# Designing a minibinder for bacterial superoxide dismutase

The target is a bacterial superoxide dismutase: MLKLMQLPYEYDALQPVISRETMTFHHDKHHQTYVDTANKLLEGSEYEEKECPKCLLKSIDDITDDADKKQKLINNLGGVLNHNLFWNTMQPGGSSKPVGELKEAIDKKFGSFEEFKKEFEEAGKGQFGSGWAWLVINDGELEVISTKNQDNPILEGKQAILGNDLWEHAYYLDYQNARAKYLEEWWKLVNWDVIEERYQKAGTCK

The starting minibinder is: DEEMEALIDAFMDVLYEMQMAIQELEDKGPPPDSPEGRRNQARRELFQAGLILFRRLAEAAERRKERRDDDDQ

A model of the two together, with the target as the first chain:
Amino acid sequence: MLKLMQLPYEYDALQPVISRETMTFHHDKHHQTYVDTANKLLEGSEYEEKECPKCLLKSIDDITDDADKKQKLINNLGGVLNHNLFWNTMQPGGSSKPVGELKEAIDKKFGSFEEFKKEFEEAGKGQFGSGWAWLVINDGELEVISTKNQDNPILEGKQAILGNDLWEHAYYLDYQNARAKYLEEWWKLVNWDVIEERYQKAGTCK
Amino acid sequence: DEEMEALIDAFMDVLYEMQMAIQELEDKGPPPDSPEGRRNQARRELFQAGLILFRRLAEAAERRKERRDDDDQ
């Protein structure tokens, strides 16, 4: 059974970048409802007791042949997985830039950390409507992509190591219609030690 | 206070359902300048206003809780 992850920090710990009220609504309502809905969709199946949303998404075609149920599972399992990543990859007062092997990979792929950030922000600004911007690993290569709604990159075989939530519930209370400003301020929260760990572990089931 | 927290939680449920309904219609693809698209934009504006109201209610509930805790000292 899927469970709502506990926030790894207090609800106000990401202020002033993300408000306590946003964290309350986002975690306690949106993330919780994705968990509950995914569990309801899996109820009575052989997958009911599974706890790994990424593993379930990778097996989505084994779970159901029904296109409507599959889309609902993609939306809700994606919501669980995406928000687990989101909470875990941010920290109050964390490292402001890449370290280790990830730094070298970013420099090689994008030219610099600043050029990487520019490409990521353009992907986020260019995602029409609700979605996510991502740094992923695809066959060992870093890539910046965006996805709609709650589609997780694992559906295309790509491992997300960093993501930014572009749904209005993620930023509207703090930034209103200024998605670009939200993206710019969000970098202050990214925990680059965690992103390095995710980079090292790419290709495992998590 | 338990009634206030339950009402705020119910309001969050309404906001969640509004956002999902808005998104479902957008995914079906009526043009934004069509009557259906314009109605969905109006719902989005109501959702945004609802978020602002939620913030104010949450702040007020916290202030009331703090005063109660002070009175118990």

Every structure and every effect on binding described here is a computed prediction, not a measurement.

## 1. Q48->R

What happens when Q48->R puts a positive charge on the binder's second helix? Predicted affinity is higher, and this mutant becomes the baseline, the design on which further replacements are made and judged. The glutamine hydrogen-bonds to the target's E168 and Y172 and rests against Y172. Arginine still rests there, but exchanges the hydrogen bonds for a salt bridge with E168. Its long, charged side chain appears to suit an acid with an aromatic neighbor.

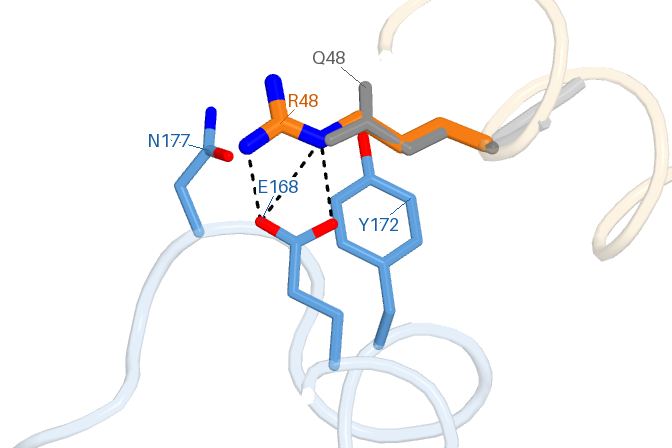
Q48->R beside target E168, Y172 and N177, with the old side chain gray, the new one orange and the target's residues blue. These views use one predicted model apiece and draw its polar contacts as dashes; the text counts only contacts that most of the models share.

## 2. R48->M + L51->F + R55->N

How does the second helix respond to R48->M + L51->F + R55->N? The combination is predicted to be very damaging, so the baseline stands. Methionine lies against the target's H169, Y172 and L173 but cannot form the salt bridge with E168. Phenylalanine keeps the leucine's contacts with target F25 and L173 and loses Y172. Asparagine only grazes target E21, whereas arginine lies along E21 and L173 and hydrogen-bonds to the L173 backbone. The whole binder also sits differently, and no single replacement can be blamed.

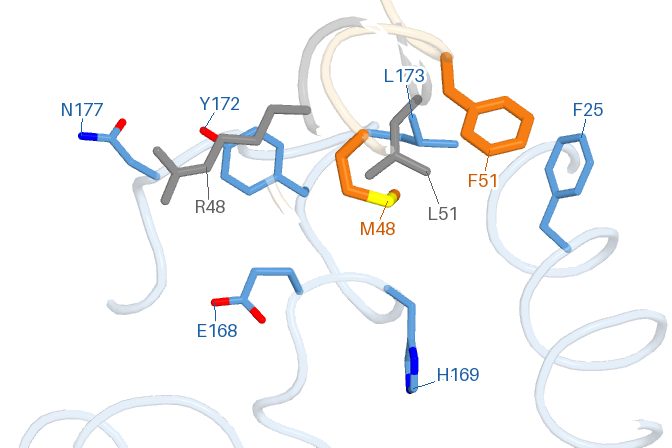
R48->M + L51->F among target residues including F25, E168, Y172 and L173.

## 3. I52->L

Does moving a side-chain branch, as I52->L does in the second helix, matter? It is predicted to be tolerated, with essentially no change, and is not kept. Isoleucine just brushes the target's Y172 and L173, and leucine brushes only L173. The position seems too peripheral for the target to distinguish these similar hydrophobic shapes.

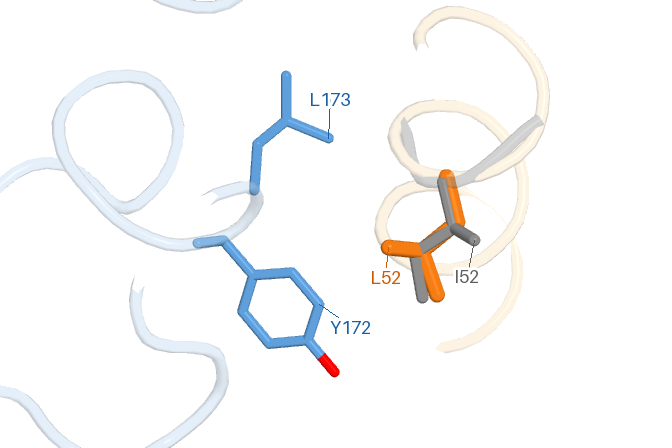
I52->L near target Y172 and L173.

## 4. E59->D

What does shortening an acid in the second helix, E59->D, do? It is expected to hurt, and the baseline keeps its glutamate. Both side chains place a negative charge near the target's E21, so the likely repulsion remains. The binder's R55 also stops resting against E21, which may explain why the shorter acid fares worse.

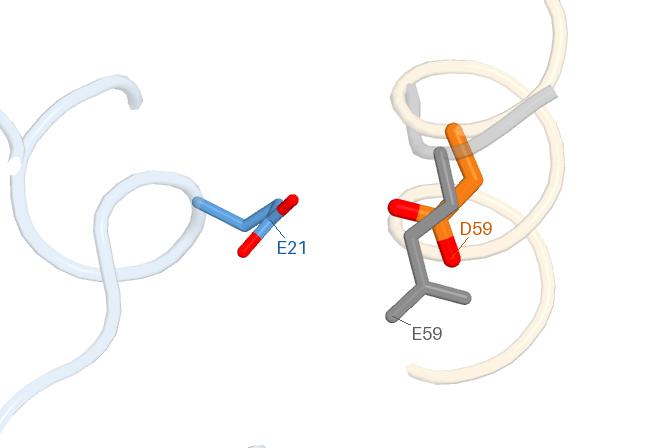
E59->D next to target E21.

## 5. E59->Q

And if the same position keeps its length but loses its charge, through E59->Q? This is expected to help, and the mutant becomes the baseline. Where glutamate sets one negative charge against another, glutamine settles against the target's E21. The binder's F54 also gains contact with target T24. Together with the aspartate result, this suggests that the charge is the liability here.

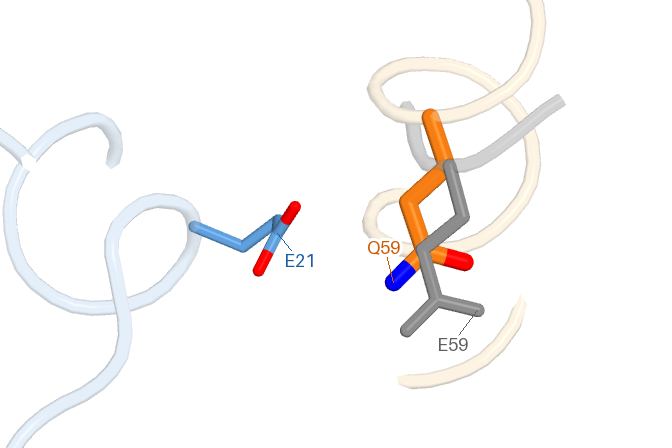
E59->Q next to target E21.

## 6. R44->L + R55->K + Q59->R

What comes of rearranging the second helix's positive charges with R44->L + R55->K + Q59->R? Predicted affinity is much lower, and none of these is kept. The local contacts do not explain it. Position 44 only skims the target's E168 before and after, lysine reproduces the arginine's contacts with target E21 and L173, and the new R59 even forms a salt bridge with E21.

The losses lie elsewhere, as binder Y16, F47 and F54 part from target K29, F25 and T24, respectively. An attractive new charge pair is no guarantee for the interface as a whole.

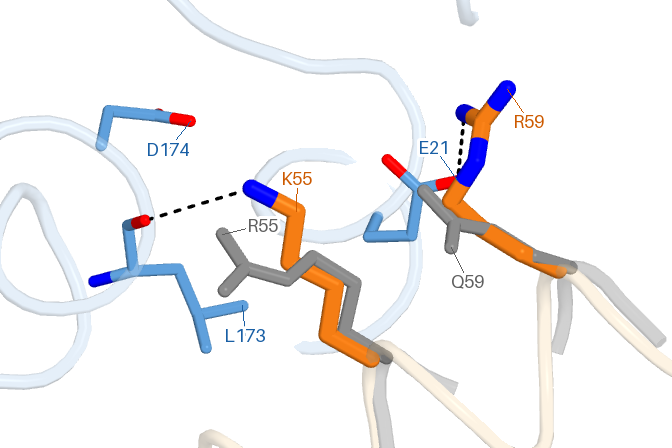
R55->K + Q59->R with target E21, L173 and D174.

## 7. Q19->F

How does an aromatic ring fare in the first helix, with Q19->F? It is expected to hurt badly, leaving the baseline unchanged. The glutamine hydrogen-bonds to the target's H30 and H169 while nestling against W167 and H169. The mutant cannot be placed reliably on the target, so its contacts are unknown. Phenylalanine is bulkier and has no polar tip, which probably makes it a poor partner for these histidines.

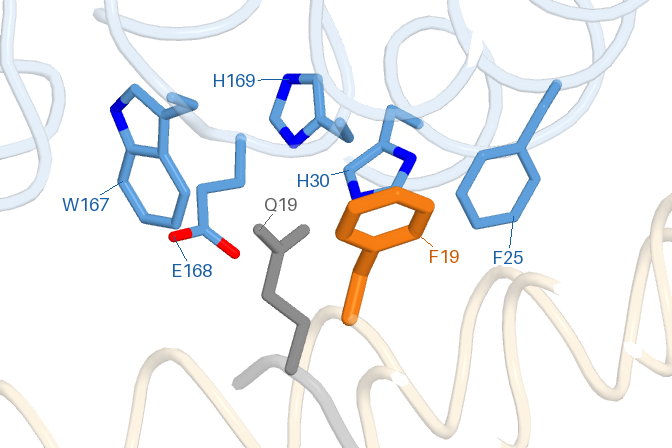
Q19->F, laid onto the earlier design's pose, with target F25, H30, W167, E168 and H169.

## 8. I52->V + R55->K + Q59->M

What is the effect of I52->V + R55->K + Q59->M, on successive turns of the second helix? Predicted affinity is far lower, and the mutant is set aside. Valine, like isoleucine, hardly reaches the target's L173, and methionine meets target E21 as glutamine does. Lysine still lies against both, but this time lacks the hydrogen bond to the L173 backbone. Binder F54 leaves target T24, although binder R44 gains a salt bridge with target E168. R55->K, shared with mutant 6, is a suspect but is never tested alone.

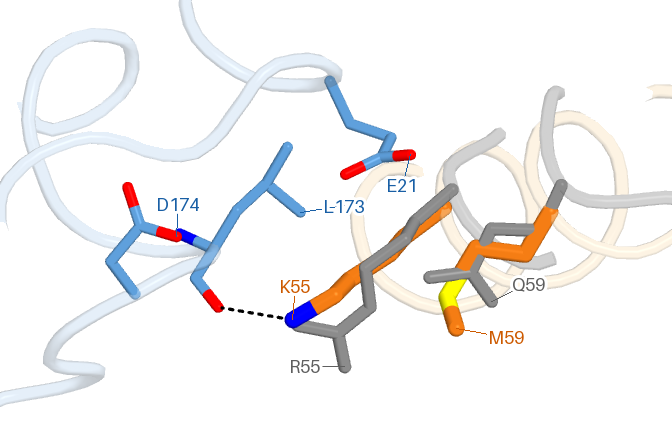
R55->K + Q59->M with target E21, L173 and D174.

## 9. R55->Y

What if binder position 55 alone changes, by R55->Y? The replacement is predicted to be severely damaging, so arginine stays. No dependable bound arrangement emerges for tyrosine. The arginine stretches along the target's E21 and L173 and hydrogen-bonds to the L173 backbone, a combination of reach and flexibility that a rigid, neutral ring plausibly cannot supply.

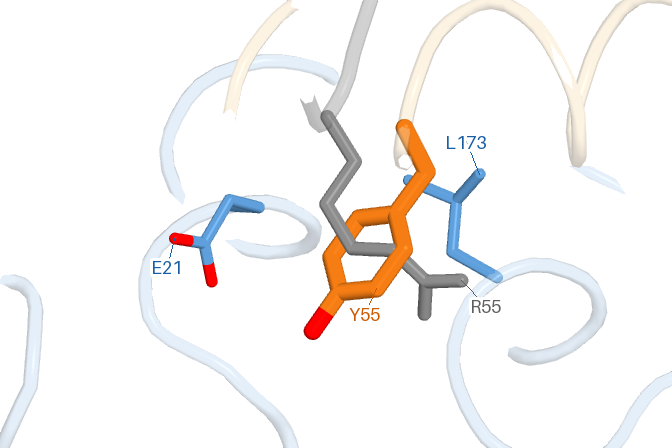
R55->Y beside target E21 and L173.

## 10. R48->N

How does a short amide compare at binder position 48, with R48->N? Predicted affinity is lower, and the baseline holds. Asparagine still touches the target's Y172, but offers E168 a hydrogen bond in place of a salt bridge. Binder R44 now pairs with E168, apparently without making up the difference. Binder Q23 and L51 also lose their packing against target N149 and Y172, and binder E62 loses its salt bridge to target R20.

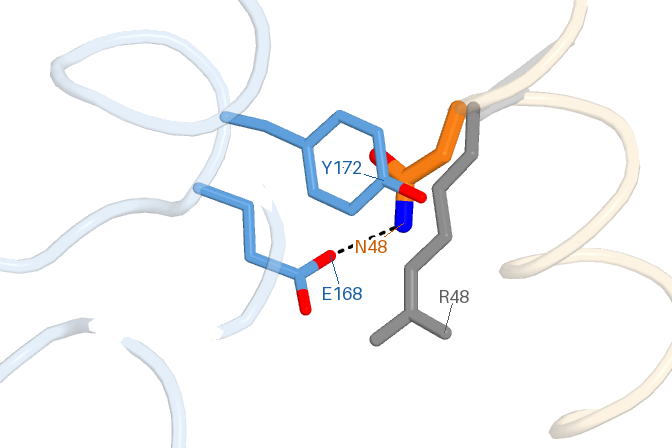
R48->N beside target E168 and Y172.

## 11. L15->I + I52->V + R55->I

What do the beta-branched side chains of L15->I + I52->V + R55->I do across both helices? They are expected to hurt greatly and are not kept. In the baseline, L15 rests on the target's F25, I52 grazes target L173, and R55 bonds to that leucine's backbone. The mutant's placement is too uncertain to read. Losing R55 is a plausible cause, given mutant 9, though isoleucine also favors helices less than leucine does.

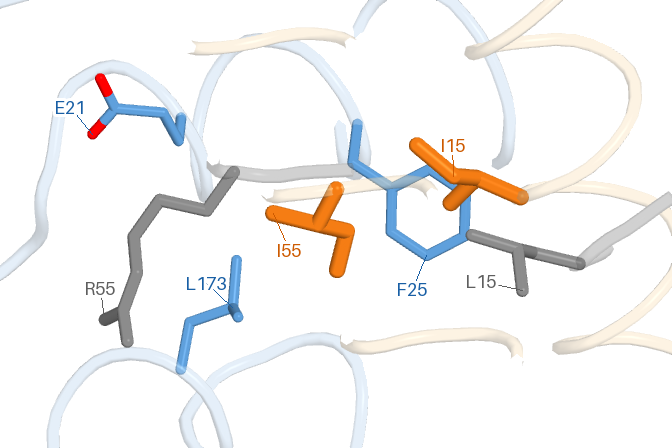
L15->I + R55->I, laid onto the earlier design's pose, with target E21, F25 and L173.

## 12. Y16->W + Q23->S + R48->H

Where does Y16->W + Q23->S + R48->H, again spanning both helices, lead? Predicted affinity falls sharply, so the baseline remains. Tryptophan keeps the tyrosine's contacts with target H30 and T33 but swaps K29 for Y34. Serine retains the hydrogen bond to target N149 and loses the one to S130. Histidine hydrogen-bonds to target E168 and Y172, while the E168 salt bridge passes to binder R44.

Binder Q19 and D27 also lose hydrogen bonds to target H30 and N149. A thinner polar network may be responsible, but the replacements' shares cannot be separated.

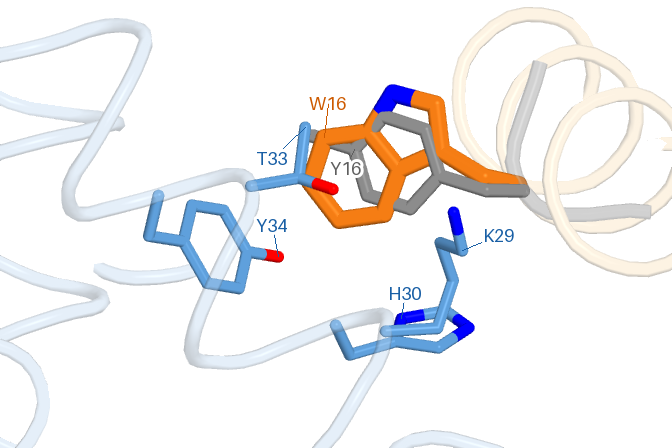
Y16->W with target K29, H30, T33 and Y34.

## 13. Q19->E + I52->L + F54->Y

What about Q19->E + I52->L + F54->Y, which roughly preserves side-chain sizes on both helices? It is predicted to be advantageous, and all three replacements enter the baseline. Glutamate keeps the glutamine's contacts with target H30, W167 and H169 and adds a hydrogen bond to the H169 backbone. Tyrosine stays against target E21 and F25, trades T24 for L173, and hydrogen-bonds to the E21 backbone. Binder R44 gains a salt bridge with target E168, while binder Y16 and F47 lose touch with target K29 and F25.

Since I52->L makes little difference alone, the other two are the likelier contributors, though neither is isolated.

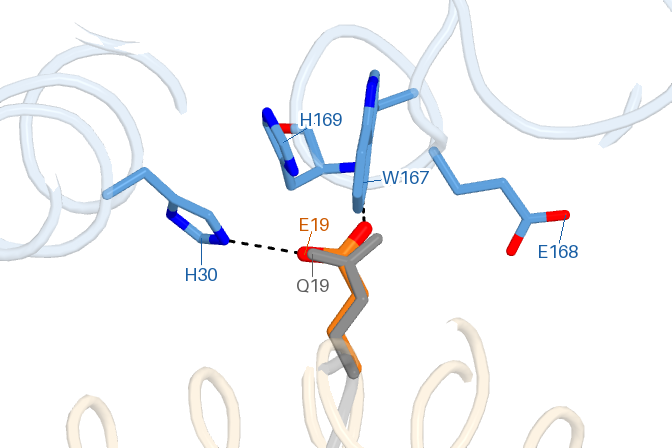
Q19->E with target H30, W167, E168 and H169.

## 14. M12->E + R44->H + R55->N

How does shifting both helices toward negative charge, with M12->E + R44->H + R55->N, turn out? It is predicted to be highly damaging and is dropped. Glutamate keeps the methionine's contacts with target F25 and K29 but loses T24, and makes no salt bridge with K29. Histidine hydrogen-bonds to target E168 instead of pairing charges. Asparagine touches target L173 without the backbone bond, and both it and binder Y54 lose target E21. This fits a need for R55, though any of the replacements may contribute.

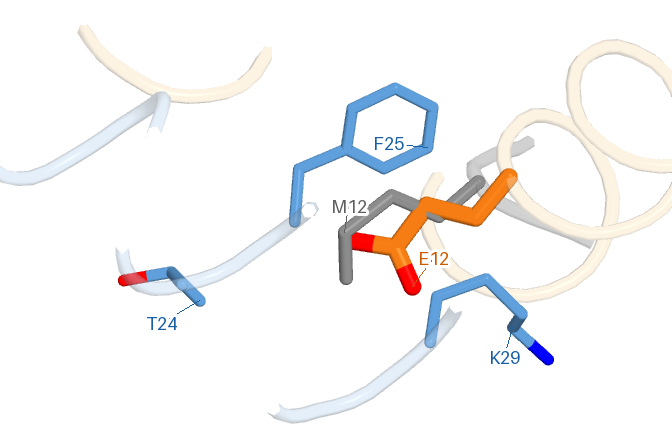
M12->E with target T24, F25 and K29.

## 15. R48->M

What does a long but uncharged side chain bring to binder position 48, through R48->M alone? It is expected to hurt, so arginine is retained. Methionine lies against the target's E168 and Y172 with no salt bridge, and binder E19 loses its bond to the backbone of target H169. With glutamine and asparagine also trailing arginine, positive charge seems to matter beyond length or polarity alone.

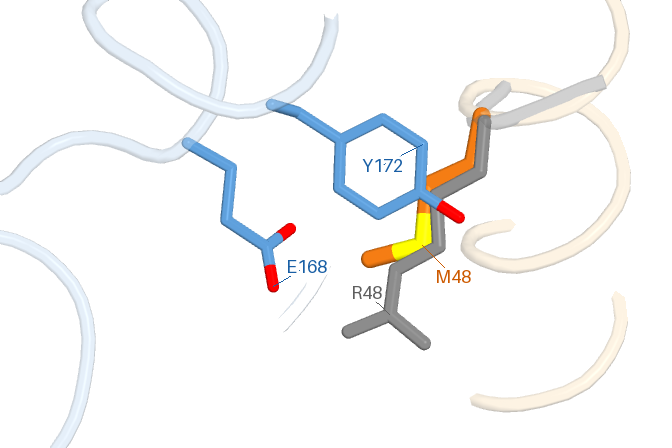
R48->M beside target E168 and Y172.

## 16. Q23->L

What follows when Q23->L makes a first-helix position hydrophobic? Predicted affinity is lower, and the baseline is unchanged. Glutamine hydrogen-bonds to the target's loop residues S130 and N149 and leans on W167. Leucine sits against N149 and W167, but its side chain cannot hydrogen-bond, which suggests that filling this space is not enough.

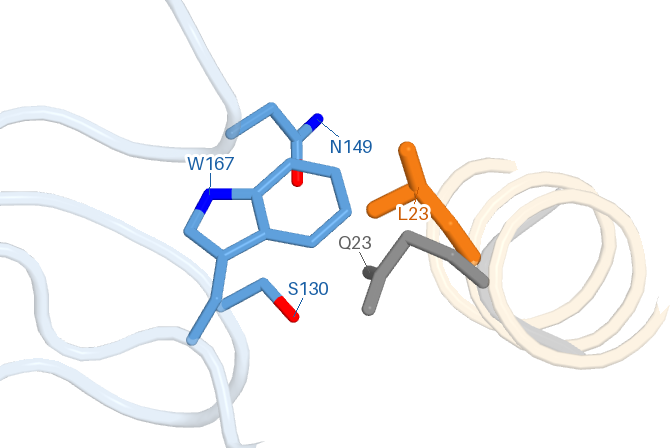
Q23->L with target S130, N149 and W167.

## What this target wants from a binder

The best design is mutant 13, which carries Q19->E + Q48->R + I52->L + F54->Y + E59->Q. Its interface is confidently modelled, and its predicted affinity is far higher than the starting design's.

Its sequence is: DEEMEALIDAFMDVLYEMEMAIQELEDKGPPPDSPEGRRNQARRELFRAGLLLYRRLAQAAERRKERRDDDDQ

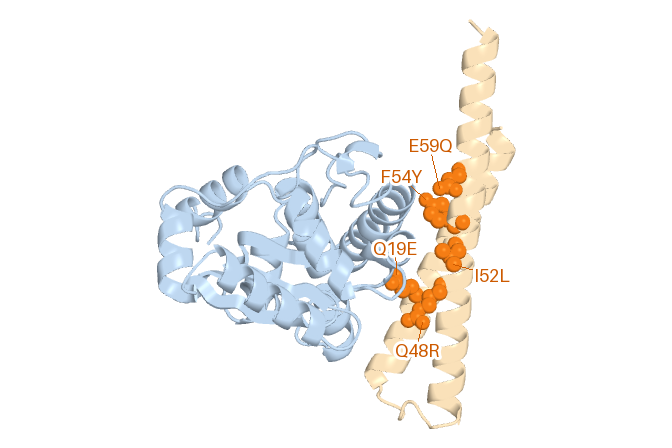
The whole final complex, with the target pale blue, the binder pale orange and the side chains that differ from the start as orange spheres.

On the binder's first helix, the predictions favor hydrogen-bonding side chains: glutamate or glutamine at 19 for the target's H30 and H169, and glutamine at 23 for its S130 and N149. Binder M12, L15 and Y16 cover the target helix around F25 and H30, while D9 and D13 pair with target K29, though none of these is tested alone.

On the second helix, they favor arginine at 48 for target E168 and Y172, arginine at 55 for target E21 and the L173 backbone, and neutral glutamine at 59 beside E21. Binder L51 and Y54 supply hydrophobic surface against target F25 and L173, and position 52 accepts leucine or isoleucine.

The predictions argue against an acid at 59, a neutral residue at 48, and nonpolar side chains at 19 or 23. They also warn against replacing R55: every mutant lacking it has far lower predicted affinity, although only tyrosine is tested on its own.